The starting design is a 66-residue helical minibinder directed at sirohydrochlorin cobaltochelatase from Acidobacteriota. All structures and changes in binding described here come from computation, and none has been measured.

Starting binder: NNLSDADLQEVRLALQIARIMARRYERILRENGGAYSAATRQKMREKQEEYREKMEMLEEILAAAQ

Target: MSVKTAIIVFAHGSSVESANEAVRSVTAAVAQSGGFGLVETAFLELASPDLPEAVARVAGKGAVHVIVAPYFLTLGIHLQRDLPRIIADILRRHPGLRIEVTEPLDGHPALRDIVLDRVKKALEC

Backbone model:
Amino acid sequence: MSVKTAIIVFAHGSSVESANEAVRSVTAAVAQSGGFGLVETAFLELASPDLPEAVARVAGKGAVHVIVAPYFLTLGIHLQRDLPRIIADILRRHPGLRIEVTEPLDGHPALRDIVLDRVKKALEC
Amino acid sequence: NNLSDADLQEVRLALQIARIMARRYERILRENGGAYSAATRQKMREKQEEYREKMEMLEEILAAAQ
Repeated sequence: MSVKTAIIVFAHGSSVESANEAVRSVTAAVAQSGGFGLVETAFLELASPDLPEAVARVAGKGAVHVIVAPYFLTLGIHLQRDLPRIIADILRRHPGLRIEVTEPLDGHPALRDIVLDRVKKALEC
Repeated sequence: NNLSDADLQEVRLALQIARIMARRYERILRENGGAYSAATRQKMREKQEEYREKMEMLEEILAAAQ
């Protein structure tokens, strides 16, 4: 990649820390498998960093392009309203930065395959 | 009008999200609609229309800003 791009895996956040660590493990796997050198995990609430902080970290490391990957099955009504506002506020602090958001997880055929794999393993026991 | 670059990005992202949600309901109805009652399918069509109307509104805002 000729442009310095950062990936932020963005999740809800939880008071159950093992849930937050599971997201961080996904981020690490994305970095390793995808060959991305600049990755962060961000949380909407209840865990650090939040999205503004995560963007500040990657921008401070030279990112000029940020891809936010929502680690949500879908985008709930509050997040649909709030995520554009959060990103606009971030962009006011980082003029010249590009931020884009991918689709959430729902609708990806891999989800069916994951569920089927889990079911098949349960049937084997 | 007086929309900043950040305000325009907010509108573009809201539009992208509305498109995602409209496509979600379209996909459910197309691929799995038979699994739902007529009443549930009608609610899904109403949500899809709600997101299409939001897309149109946001598209008008972006067009006016050009």

The binder meets the target mainly through its first helix. Near the start of that helix, binder A6, Q9 and E10 rest against the target helix that carries P84, R85, A88, L91 and R92, and binder D7 forms a salt bridge with target R92. In the middle, binder L13, A14 and I17 gather around target P84, while binder Q16 hydrogen-bonds to the backbone of target V101. Farther along, binder I20 and R24 meet the target loop bearing E103, P104 and D106. Target Q80 touches binder M21 and hydrogen-bonds to Y51, on the binder's second helix.

Each mutant is compared with its parent, the best design up to that point. Mutations always refer to the binder.

## E26Q

The predicted effect of E26Q on binding is neutral. Position 26 lies on the first helix, but neither glutamate nor glutamine keeps up a contact with the target there, which probably explains why removing the charge matters so little. The starting design remains the parent.

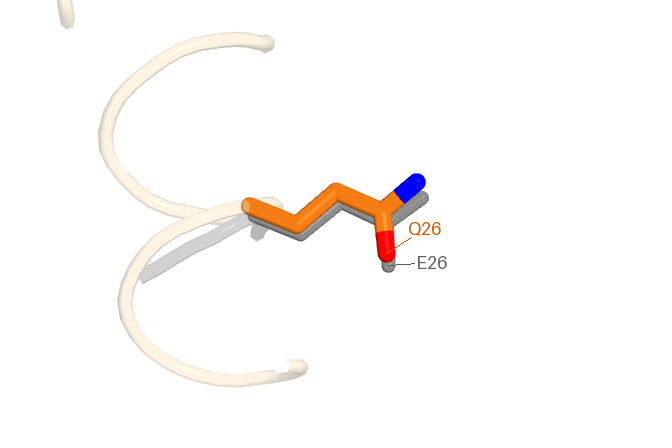
Close-up of E26Q, with the old side chain in gray and the new one in orange; target residues, blue in other close-ups, are too distant to be drawn. The close-ups each come from a single predicted structure, whose polar contacts are dashed; only those that persist from model to model count as bonds in the text.

## E10D

Set against the parent, the E10D mutant is predicted to be a far weaker binder. Binder E10 lies against target P84, R85 and A88, whereas the aspartate mutant cannot be placed reliably on the target. The mutation preserves the charge and removes one methylene group, so the length of the side chain appears to matter, perhaps for covering the helix surface and reaching target R85. E10 is retained.

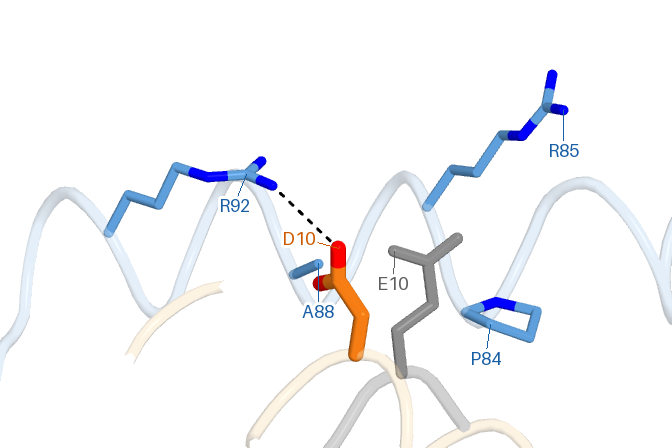
E10D beside target P84, R85, A88 and R92.

## L13H

L13H is computed to be affinity-reducing. Binder L13 occupies a nonpolar patch formed by target P84, I87 and V101, where a helix meets a strand. With histidine, the arrangement of the complex becomes uncertain. A polar imidazole ring is plausibly a poor substitute for leucine among side chains that offer it no hydrogen bonds, and the mutation is dropped.

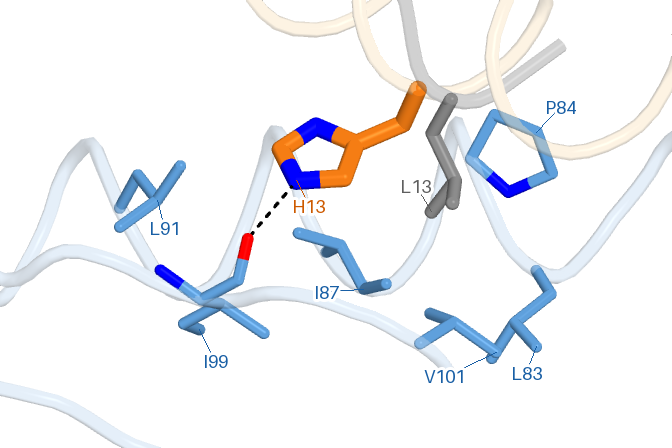
L13H among target L83, P84, I87, L91, I99 and V101.

## I20Y

Applied to the parent, I20Y strongly favors predicted binding. Tyrosine contacts target E103 and P104, just as isoleucine does, but its ring offers a broader face, and aromatic rings often stack well against proline. Elsewhere, binder Q9 gains a hydrogen bond to the backbone of target I99, and binder R27 a salt bridge with target D106. These gains lie far apart, suggesting that the whole helix may sit better. The I20Y mutant becomes the parent.

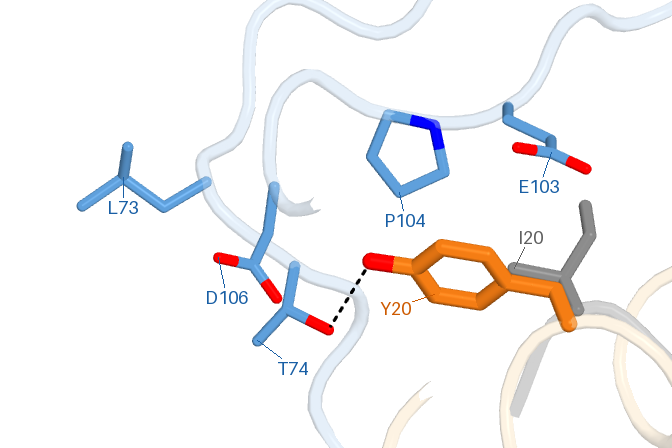
I20Y with target L73, T74, E103, P104 and D106.

## I17H

Modelled binding by the I17H mutant trails that of the parent by a wide margin. Binder I17 fits against target L75, Q80 and P84 at the center of the interface, and no dependable binding geometry emerges once histidine replaces it. The site seems to prefer a branched hydrocarbon to a flat, polar ring. The parent keeps I17.

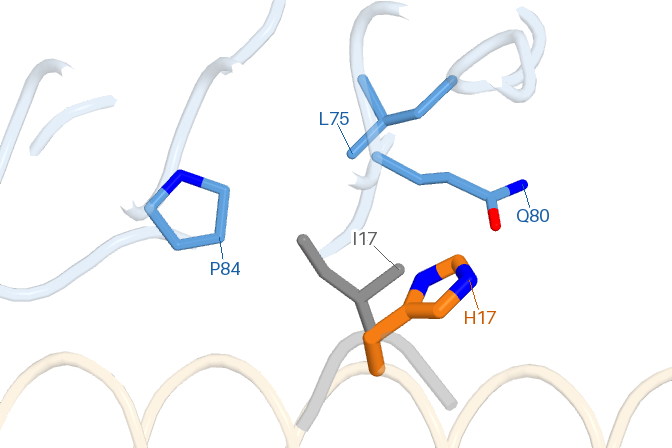
I17H next to target L75, Q80 and P84.

## E10D in the I20Y background

The computed effect of E10D on this parent is severely detrimental. Glutamate again lies along target P84, R85 and A88, and aspartate again leaves the binder's placement unresolved. The benefit of binder Y20 evidently does not compensate for the shorter side chain, so the mutation is not carried forward.

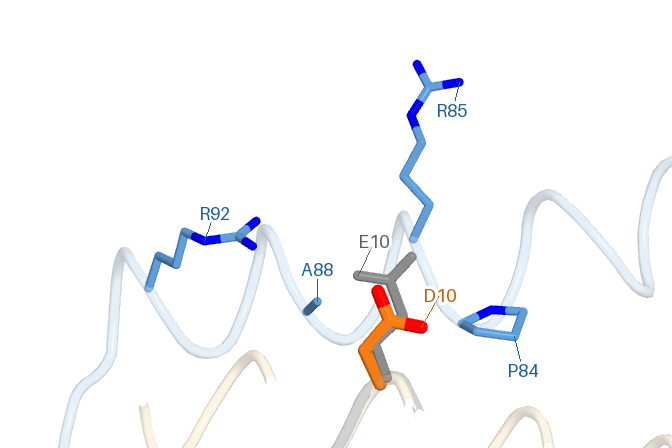
E10D in the I20Y background, with target P84, R85, A88 and R92.

## L13F

Compared with the parent, the L13F mutant is expected to be a weaker binder. In this background, binder L13 touches target L83 as well as P84, I87 and V101. Phenylalanine keeps the other contacts but loses target L83, and the hydrogen bond from binder Q9 to target I99 also disappears. Together with the histidine result, this suggests that the patch selects for shape as well as hydrophobicity, with a rigid ring fitting less well than leucine. L13 stays.

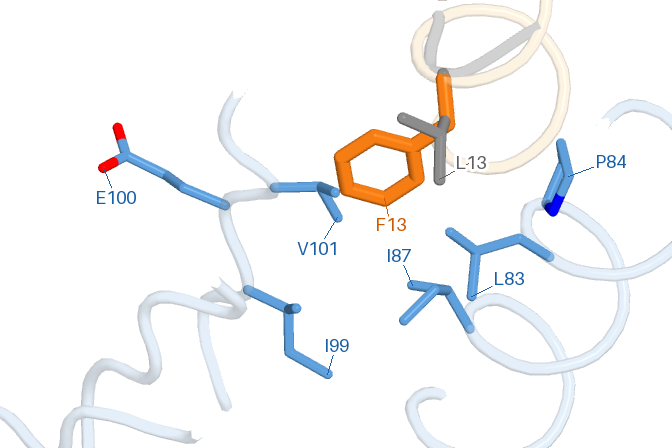
L13F among target L83, P84, I87, I99, E100 and V101.

## D7Y+Y51L

The prediction classes D7Y+Y51L as affinity-reducing. The salt bridge between binder D7 and target R92 gives way to a glancing contact by tyrosine. On the second helix, binder Y51 both leans on target Q80 and hydrogen-bonds to it, whereas the shorter leucine has no hydroxyl and makes no lasting contact. Either loss could explain the result, and their shares cannot be separated. Neither mutation is kept.

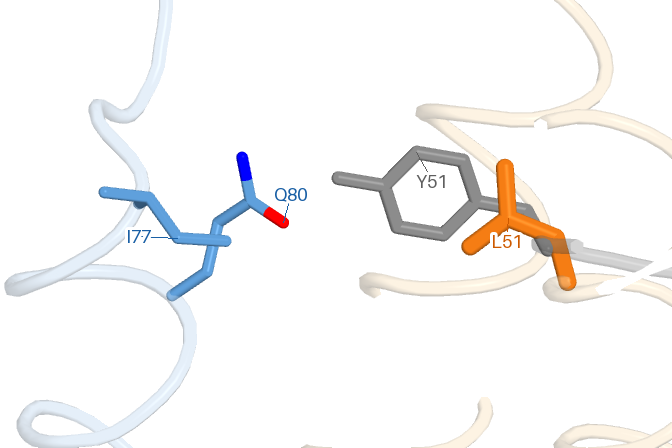
The Y51L mutation of D7Y+Y51L, with target I77 and Q80.

## I17K

Introduced into the parent, I17K strongly disfavors modelled binding. Isoleucine contacts target L75, Q80 and P84, but the lysine mutant has no well-defined position on the target. A charged amine is costly to remove from water, so the likely reading, consistent with I17H, is that this central site suits a nonpolar side chain. The parent is unchanged.

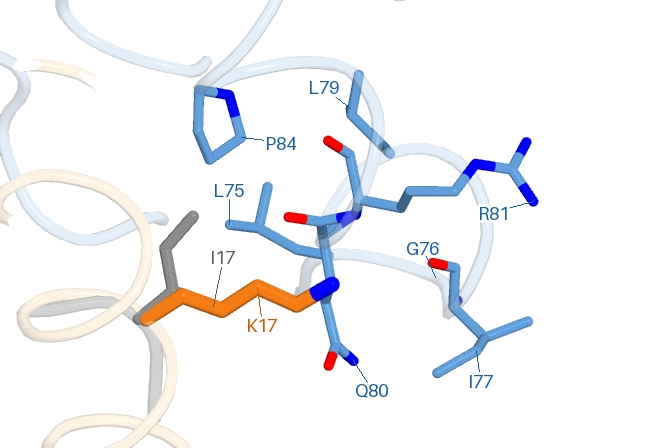
I17K laid onto the parent's pose, with nearby target residues including L75, Q80, R81 and P84.

## Q9M

Predicted binding by the Q9M mutant surpasses that of the parent. Binder Q9 touches target L91 and hydrogen-bonds to the backbone of target I99. Methionine gives up that bond and settles against target I87, L91 and I99, while the salt bridge from binder R27 to target D106 is lost. A flexible, nonpolar side chain apparently gains more from this hydrophobic cluster than the polar interactions supply. Q9M is carried forward, making Q9M+I20Y the parent.

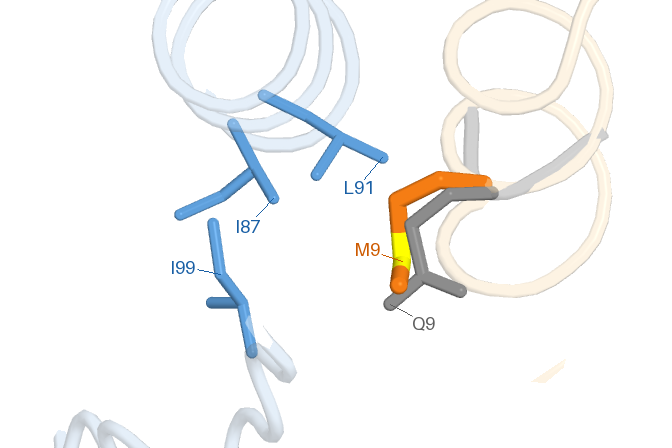
Q9M beside target I87, L91 and I99.

## Y20I

The effect of the reversion Y20I on computed binding is highly detrimental. In this parent, binder Y20 covers target E103 and P104 and hydrogen-bonds to the backbone of target D106. Isoleucine touches target V101 and E103, losing both the proline contact and the hydrogen bond. Binder M9 also parts from target I87, and a salt bridge between binder R23 and target E103 disappears. As with I20Y, the ring seems to influence how the helix sits well beyond position 20. The reversion is discarded.

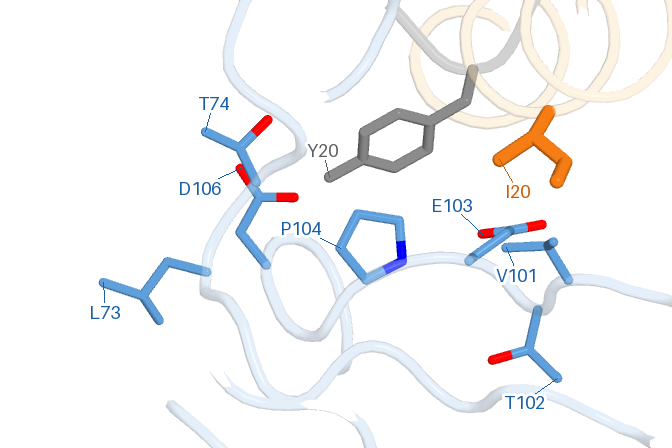
Y20I with surrounding target residues, including V101, E103, P104 and D106.

## A6M+R23L

Set against the parent, the A6M+R23L mutant is modelled as a much weaker binder. The small binder A6 sits close to target A88, L91 and R92, of which methionine reaches only L91. Leucine at position 23 forfeits the salt bridge with target E103 and finds no stable partner.

The losses spread further: binder D7 no longer pairs with target R92, binder M9 leaves target I87, and binder L13 leaves target L83. Extra bulk at position 6 may push that end of the helix away, but the missing arginine could also contribute, and neither mutation is tested alone. Both are dropped.

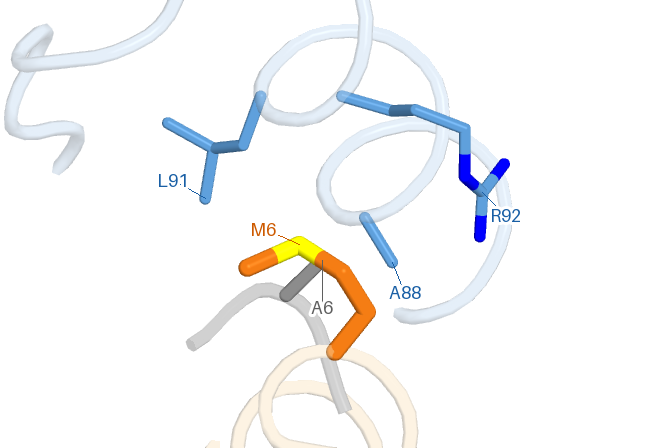
The A6M mutation of A6M+R23L, with target A88, L91 and R92.

## A14K

A14K is predicted to be affinity-neutral. Binder A14 only grazes target P84. Lysine makes fuller contact with it, but brings a positive charge near target R85. Meanwhile, binder R27 regains its salt bridge with target D106, and binder L13 loses target L83. These gains and costs may roughly cancel, and the parent keeps its alanine.

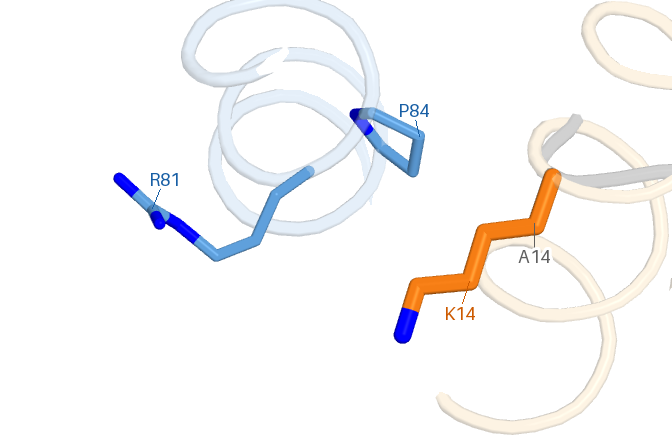
A14K near target R81 and P84.

## I17K in the Q9M+I20Y background

Applied to this parent, I17K is expected to disfavor binding heavily. The fit of binder I17 against target L75, Q80 and P84 is once more replaced by a complex too uncertain to interpret. The added hydrophobic contact at position 9 does not appear to make a charge at position 17 tolerable, and isoleucine is retained.

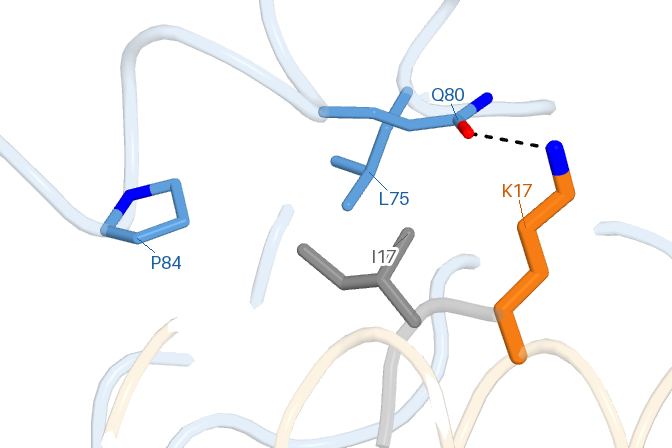
I17K in the Q9M+I20Y background, with target L75, Q80 and P84.

## L13E

Computed binding by the L13E mutant falls far behind that of the parent. Leucine nestles among target L83, P84, I87 and V101, while glutamate yields no trustworthy placement of the binder. A carboxylate in this patch would presumably shed water without finding a compensating charge. Leucine, already preferred to histidine and phenylalanine, remains in place.

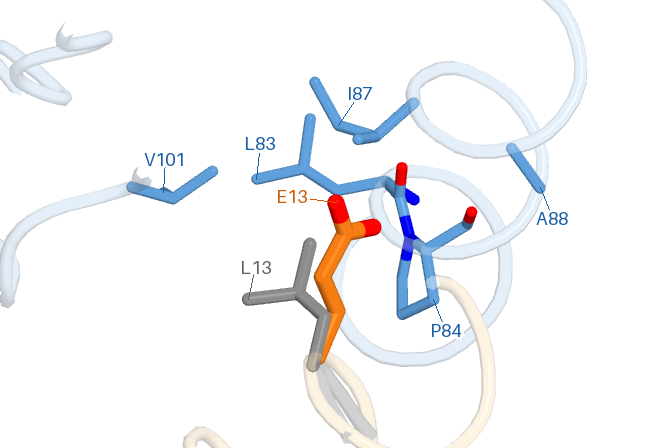
L13E laid onto the parent's pose, with target L83, P84, I87, A88 and V101.

## Y20F+R27E

The predicted effect of Y20F+R27E on binding is favorable. Phenylalanine lacks the hydroxyl of tyrosine and loses the hydrogen bond to the backbone of target D106, yet it lies against that residue as well as target E103 and P104. Binder R27 only brushes target G107, and its glutamate replacement has no persistent contact with the target.

The result suggests that the ring matters more than the hydroxyl at position 20. The contacts do not clearly explain the improvement, however, and it cannot be assigned to either mutation alone. Both are carried forward.

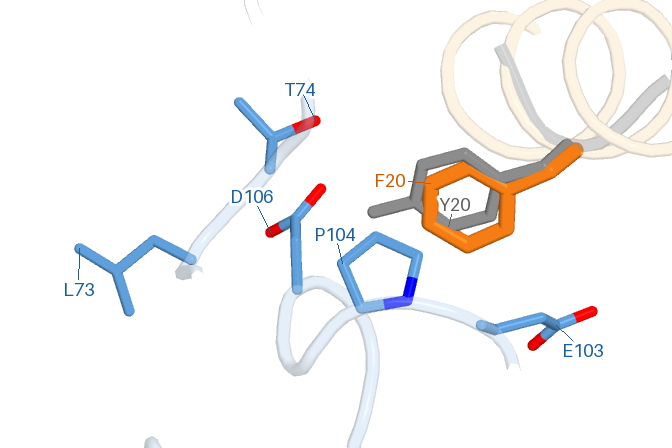
The Y20F mutation of Y20F+R27E, with target L73, T74, E103, P104 and D106.

## The final design and the target's preferences

The best design overall is Q9M+I20F+R27E relative to the start. It is predicted to bind far better than the starting design, and its interface is modelled with confidence.

Final binder: NNLSDADLMEVRLALQIARFMARRYEEILRENGGAYSAATRQKMREKQEEYREKMEMLEEILAAAQ

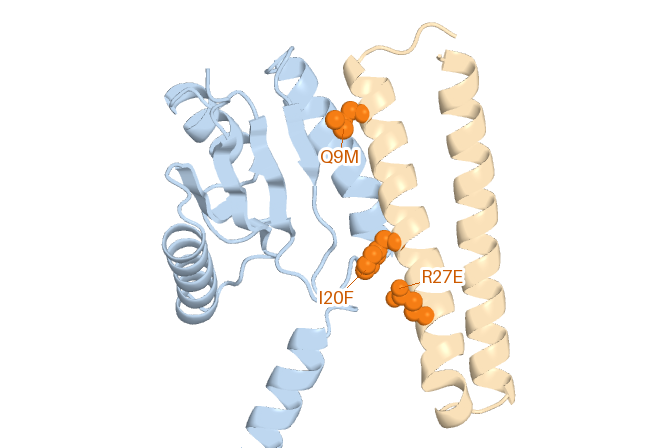
The whole final complex, with the target in pale blue, the binder in pale orange and the side chains changed by Q9M+I20F+R27E as orange spheres.

The predictions favor a helix that presents a nonpolar stripe at binder positions 9, 13, 17 and 20. Methionine suits position 9, against target I87 and L91. Leucine suits position 13, among target L83, P84, I87 and V101, and isoleucine suits position 17, against target L75, Q80 and P84. Position 20 favors an aromatic ring over target E103 and P104, supplied by either tyrosine or phenylalanine.

Polar contacts border this stripe. Binder position 10 favors the full length of glutamate, which in the final model rests on target P84 and forms a salt bridge with target R85. Binder D7, R23 and R24 pair with target R92, E103 and D106, respectively, while binder Q16 and Y51 hydrogen-bond to the target's V101 backbone and Q80. The case for keeping binder D7, R23, Y51 and a small residue at position 6 rests on paired mutations, and binder Q16 and R24 are untested.

The predictions argue against histidine or a charged residue at binder positions 13 and 17, phenylalanine at 13, aspartate at 10 and a return to isoleucine at 20. They leave more freedom at the margins, where A14K and E26Q make little difference to expected binding.